Side-chain recognition between a minibinder and Francisella RecX

The target is the regulatory protein RecX from Francisella, possibly a single domain of it. The site is a largely helical surface where aromatic and aliphatic side chains lie among lysines and arginines. All structures and binding outcomes described here are computed, not measured.

Target sequence: MSLSKEKNYLLYLLAKQDYSRKQLFDKLTARENISNDEIVTLLDEFEKHKWLSDDRFARVFIISEISKYRGKRRIVNTAVYQKAVNYLLYNGFNFDEINFAISGEI

Starting binder, 70 residues: SRYAASDEAKAIARERLEERLADVVESPDYDESTMQKMLDALAGSEEGQRILASGDVDAMLDFVVRPRLA

The two are predicted to dock like this:
């Protein structure tokens, strides 16, 4: 990647926390001087480097949600499951990806 | 010198990271604690310390952004 303000911005964001591809796409569309095709190319490069991973993002989120109840009598109920599914759907996942991520943690 | 190499290396690395991220540093998204978090991550492991001492900003960013096995 040649020097690019958008690349540096994404690297800084990813140094802070994990993001989904959709989240980064939406952040880049808010910036001037970058087309959707350029955004796709940049995000594909980030996935190739494994700096960006939707699978990792979903897994980290699910672990975080589960850990809020860790150390107490834990009942994974429908409301917690629905909240996780809805959040991941909003952030660009489909049901197959969500079910796979949830199956790996539960 | 009397001072530990890691302190001088951290100061140089910070300067190079700030230069590389100049657009971000001037933006409302910039957070000093994130810069400190990146420097602490580099200083906190043997591999990170070697990268920090090298002065290679691309390697520093790759190290701090690289997938964490957790």
């Amino acid at each position: 990647m040649s020097l690019s303000k958008e690349k540096n911005y994404l690297l800084y964001l990813l140094a802070k926390q994990d993001y989904s591809r959709k989240q980064l796409f939406d952040k880049l569309t808010a910036r001037e001087n970058i087309s959707n095709d350029e955004i796709v190319t940049l995000l594909d490069e980030f996935e190739k480097h494994k700096w960006l991973s939707d699978d990792r993002f979903a897994r980290v989120f699910i672990i975080s949600e589960i850990s809020k109840y860790r150390g107490k009598r834990r009942i994974v109920n429908t409301a917690v499951y629905q909240k996780a599914v809805n959040y991941l759907l909003y952030n660009g996942f489909n049901f197959d990806e969500i079910n796979f991520a949830i199956s790996g943690e539960i | 010198s009397r001072y530990a190499a890691s302190d001088e290396a951290k100061a140089i690395a910070r300067e190079r990271l700030e230069e590389r991220l100049a657009d971000v540093v001037e933006s409302p998204d910039y957070d000093e604690s994130t810069m400190q978090k990146m420097l602490d991550a580099l200083a906190g492991s043997e591999e990170g310390q070697r990268i920090l001492a090298s002065g290679d900003v691309d390697a520093m960013l790759d190290f701090v952004v690289r997938p964490r096995l957790a």

In the starting model, the binder's first helix and the following loop meet target K5, N8, Y9 and Y12. Its second helix lies against target Y12, A15 and K16, and its fourth against target L11, L14, A15, K50, W51 and R56. Every edit is made to the binder, and each design is compared with the incumbent, the best design so far.

1. The V24S, D29N, T34S mutant should bind the target far less avidly than the incumbent. In the incumbent, binder V24 rests on target Y9 and Y12, loop residue D29 hydrogen-bonds to target Y9, and T34 touches target Y12 and K16. The mutant cannot be placed reliably. Lost nonpolar surface beside the tyrosines is a plausible cause, although the edits cannot be separated.

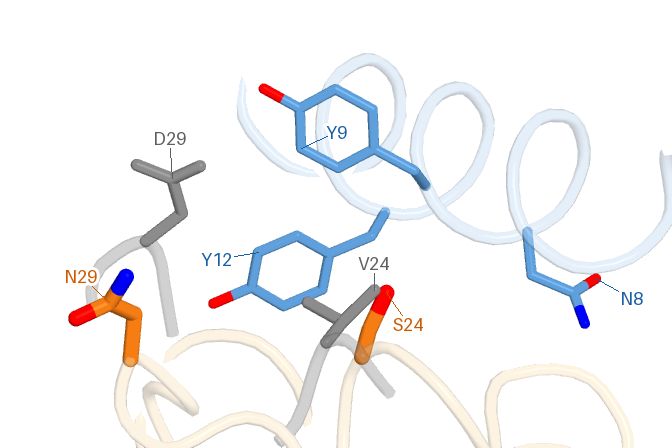
V24S and D29N near target N8, Y9 and Y12, with old side chains gray, new ones orange and target residues blue. Here and below, any dashes link polar atoms that lie close in one sampled model; the text follows the consensus of the predictions, so the two can differ.

2. Together, D31Y, T34Y and V64N are a large predicted loss for binding. Binder D31 originally makes a backbone hydrogen bond to target Y12, T34 sits beside that ring, and V64 grazes target A15. No dependable pose emerges, perhaps because the added rings crowd this surface.

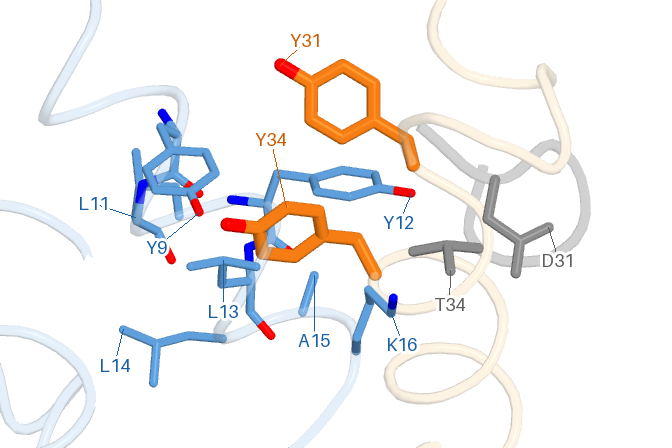
D31Y and T34Y laid onto the earlier pose, beside target Y9 through K16.

3. The binder is changed by D58E and R66E, and the predicted result is impairment. Both positions are on the fourth helix, where D58 has no lasting target contact and R66 only brushes target W51. The new pose is uncertain, and these sparse contacts do not explain the loss.

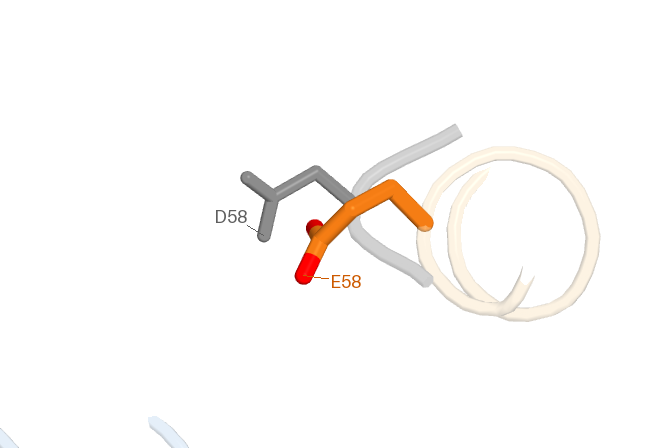
D58E, with no target residue close enough to be drawn.

4. With K37R and D58E, predicted binding goes down. Binder K37, on the second helix, hydrogen-bonds to the backbone of target K16, which the arginine only skims. E58 gains a salt bridge to target K7, and other contacts appear around binder D23 and D29, but binder R20 loses its hydrogen bonds to target N8. The exchange appears unfavorable overall.

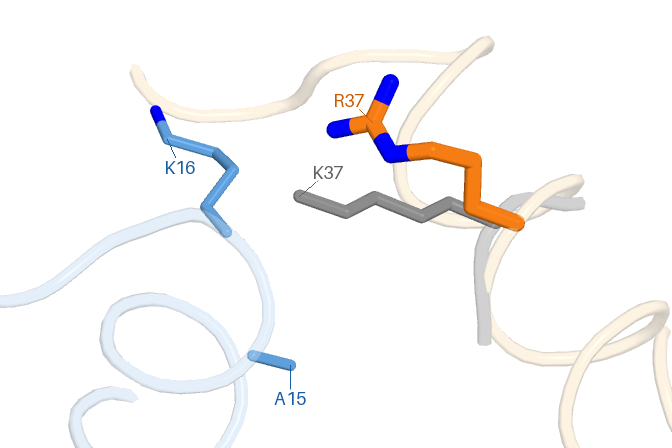
K37R beside target A15 and K16.

5. If D58E alone is engineered into this binder, the target is expected to find it a looser partner. The longer acid again reaches target K7, but the pose shifts, and binder D23 and K37 lose their bonds to target K5 and K16, respectively. A new ion pair can apparently cost more than it yields when its neighbors must rearrange.

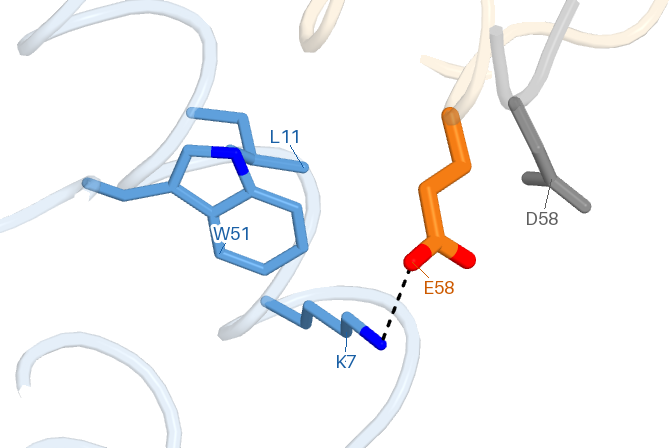
D58E with target K7, L11 and W51.

6. The L61E mutant should bind much less avidly than the incumbent. Binder L61, on the fourth helix, lies against target L11, and with glutamate there the complex has no reliable model. The likely reason is that a carboxylate must give up water to meet a leucine, which offers no polar compensation.

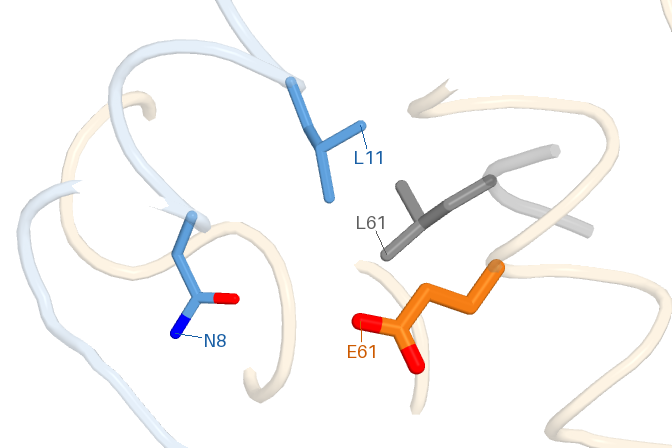
L61E laid onto the earlier pose, near target N8 and L11.

7. D31V is, by prediction, a severe loss for binding, and it leaves the pose unresolved. Binder D31 bonds to target Y12 through its backbone, which valine also has, so that contact alone is no explanation. The aspartate may help shape the loop, a reading that also fits design 2.

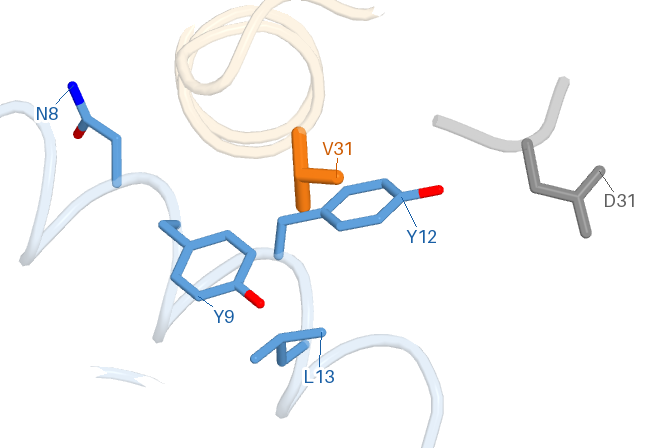
D31V laid onto the earlier pose, near target N8, Y9, Y12 and L13.

8. The binder receives V65A, and modelled binding is impaired. Binder V65 nestles among target L11, L14, A15 and W51, whereas alanine reaches only L11 and W51. Polar contacts also reshuffle along the binder's first helix and loop. The smaller side chain probably underfills this hydrophobic patch.

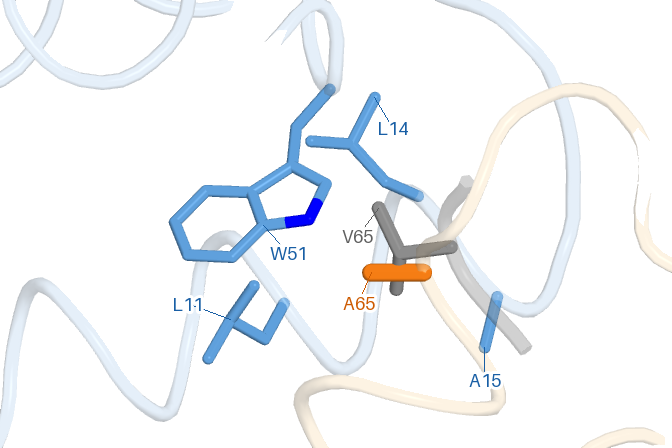
V65A among target L11, L14, A15 and W51.

9. With R16Y, K37W and V65M, predicted binding goes down steeply. Binder R16 has no persistent target contact, K37 bonds to the backbone of target K16, and V65 occupies the hydrophobic patch. No trustworthy pose results. Methionine may fit the patch poorly, but either new aromatic residue could also be responsible.

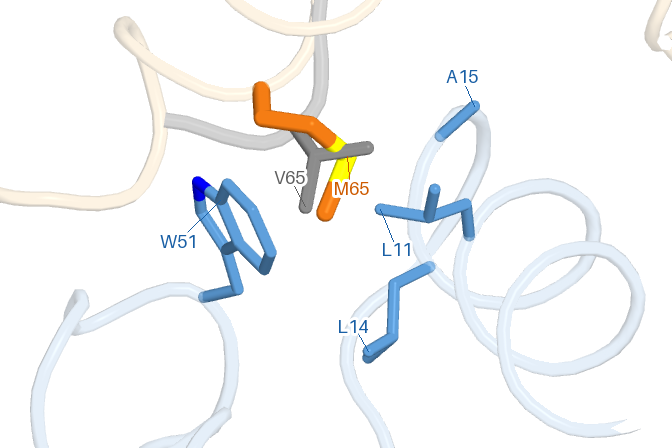
V65M with target L11, L14, A15 and W51.

10. If Y30N and V64E are introduced, the target is expected to find a far looser partner. The binder gives up a loop ring that leans on target Y12 and gains a charge where V64 grazes target A15. The pose is undetermined, and either replacement of nonpolar surface could contribute.

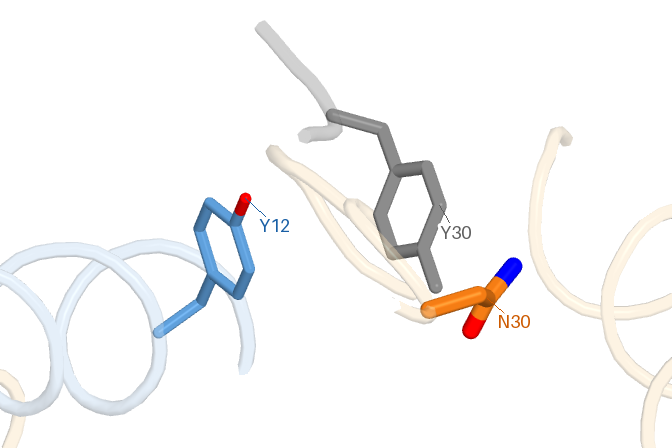
Y30N laid onto the earlier pose, beside target Y12.

11. The D23E, L61M, D62A mutant should bind far less avidly than the incumbent. The edits lengthen the acid paired with target K5, reshape the side chain against target L11, and remove the group that hydrogen-bonds to target W51. With no credible pose, the loss cannot be apportioned.

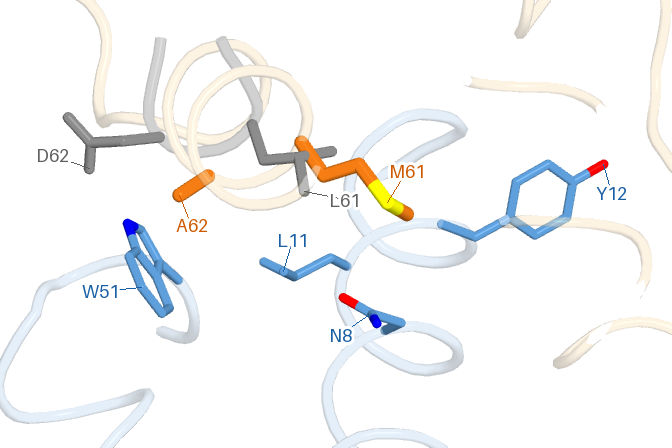
L61M and D62A near target N8, L11, Y12 and W51.

12. Together, A41V, D62E and R66E are a predicted gain for binding. Binder D62 hydrogen-bonds to target W51, whereas E62 lies against that ring and forms a salt bridge with target K7. E66 now supplies a hydrogen bond to target W51, and position 41 stays without steady contact. Elsewhere, binder D23 trades target K5 for R31, D29 pairs with target K27, and R20 releases target N8. The glutamates plausibly divide the work around the tryptophan, though no edit is isolated. This design becomes the incumbent.

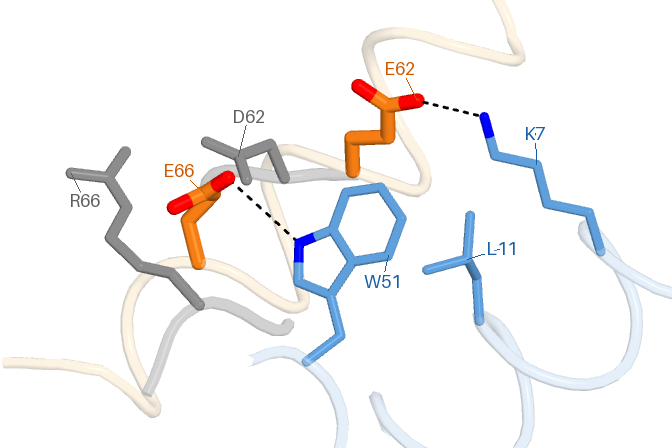
D62E and R66E with target K7, L11 and W51.

13. The new incumbent is changed by K37R and D58E, and the predicted result is enhancement. Binder K37 now only skims target K16, while R37 hydrogen-bonds to the backbone of target A15. Where D58 brushes target N8, E58 lies along target K7 and pairs with its charge. Binder E62 also gains contact with target L11. The same edits fare worse in design 4, so their value seems to depend on the surrounding interface, where K37 no longer has a bond to lose. Both are carried forward.

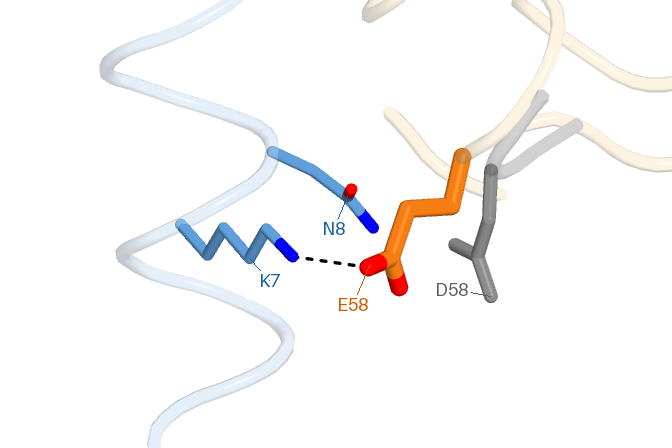
D58E beside target K7 and N8.

14. With P67A, predicted binding goes up greatly. Binder P67 touches target K50 and R56 in the starting model, but by now neither proline nor alanine has a steady contact. Binder R37 loses its bond to target A15, and R68 approaches the like charge of target R56, so the contacts do not explain the gain. Alanine restores a backbone NH and may let the end of the fourth helix settle better. The edit is kept.

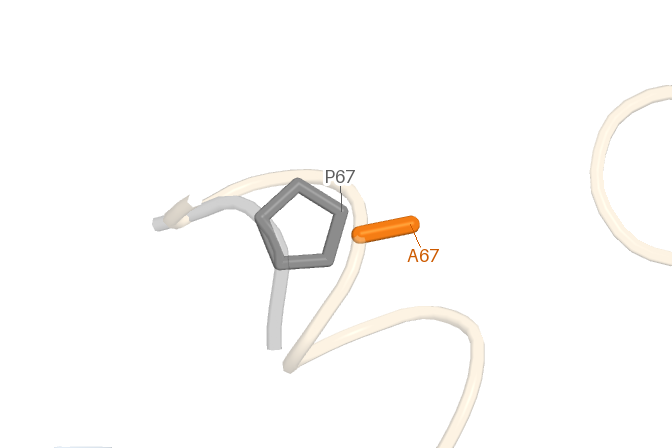
P67A, with no target residue near enough to be drawn.

15. If L21F, E58D and E62D are engineered into the incumbent, the target is expected to find it a much looser partner. Binder F21 meets target N8 and Y12 as leucine does. Neither aspartate retains the salt bridge to target K7, and positions 62 and 65 lose contact with target L11. Insufficient reach is a reasonable inference, although the phenylalanine may share responsibility.

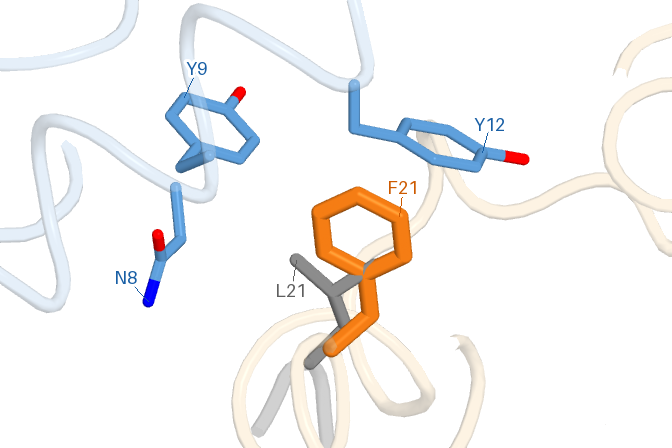
L21F with target N8, Y9 and Y12.

16. The V24R mutant should bind far less avidly than the incumbent. Binder V24 rests on target Y9 and Y12, but arginine finds no stable contact. Binder D29 also loses its packing against target Y9, and R68 against target K16, although D23 regains target K5. As design 1 hints, the tyrosines seem to prefer a compact nonpolar neighbor.

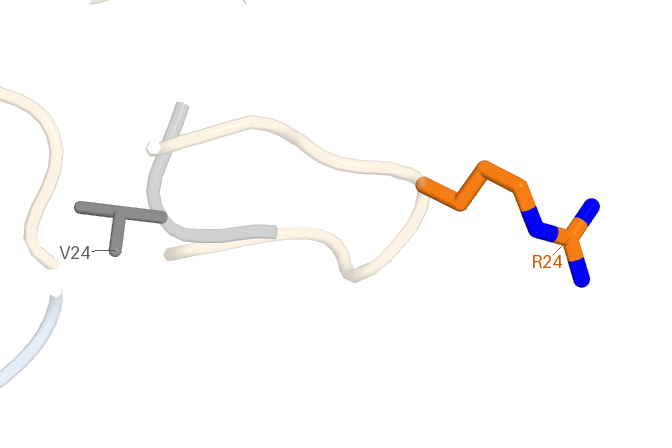
V24R with the old binder laid onto the new pose, where no target residue is close enough to be drawn.

17. E66M is, by prediction, essentially neutral for binding. Methionine only brushes target W51, giving up the glutamate's hydrogen bond, while binder R37 recovers its bond to the backbone of target A15. Either these changes offset each other or position 66 contributes little. The incumbent stands.

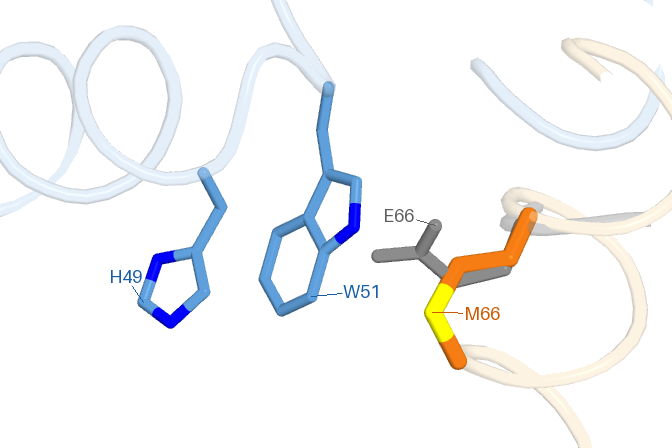
E66M near target H49 and W51.

The best design overall is design 14, which carries K37R, A41V, D58E, D62E, R66E and P67A. Its interface is modelled with confidence, and it is predicted to bind far better than the starting binder.

Final sequence: SRYAASDEAKAIARERLEERLADVVESPDYDESTMQRMLDVLAGSEEGQRILASGDVEAMLEFVVEARLA

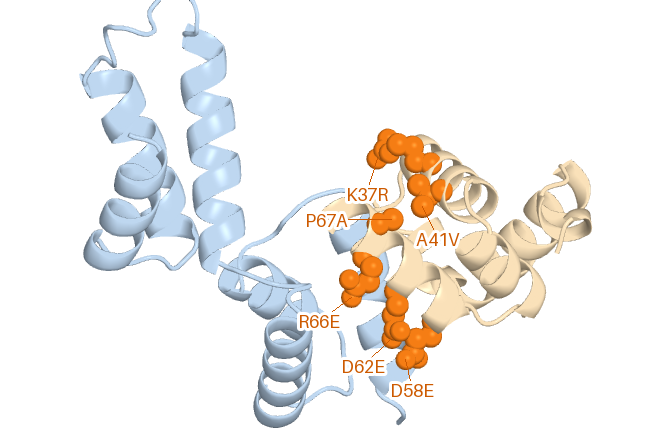
The final complex, with the target pale blue, the binder pale orange and side chains that differ from the start shown as orange spheres.

The predictions favor a binder that covers the target's nonpolar surface closely. Valine at binder position 24 suits target Y9 and Y12, leucine at 61 suits target L11, and valine at 65 suits the patch of target L11, L14, A15 and W51. Binder L21, T34, M38, V64 and L69 extend this coverage.

At the rim, the predictions favor acids that reach the target's basic residues. Binder D23, D29 and D31 pair with target R31, K27 and K16, respectively. Glutamates at binder 58 and 62 engage target K7, with E58 favored only in combination with other edits. Alanine is preferred to proline at binder 67, next to R68, which pairs with target D18 and bonds to the target backbone. Binder position 66 accepts glutamate or methionine.

The predictions disfavor charge at binder 24 or 61, a smaller side chain at 65, valine at 31 and, less certainly, shortening the acids at 58 and 62. They favor a new salt bridge only when the surrounding interface can accommodate it.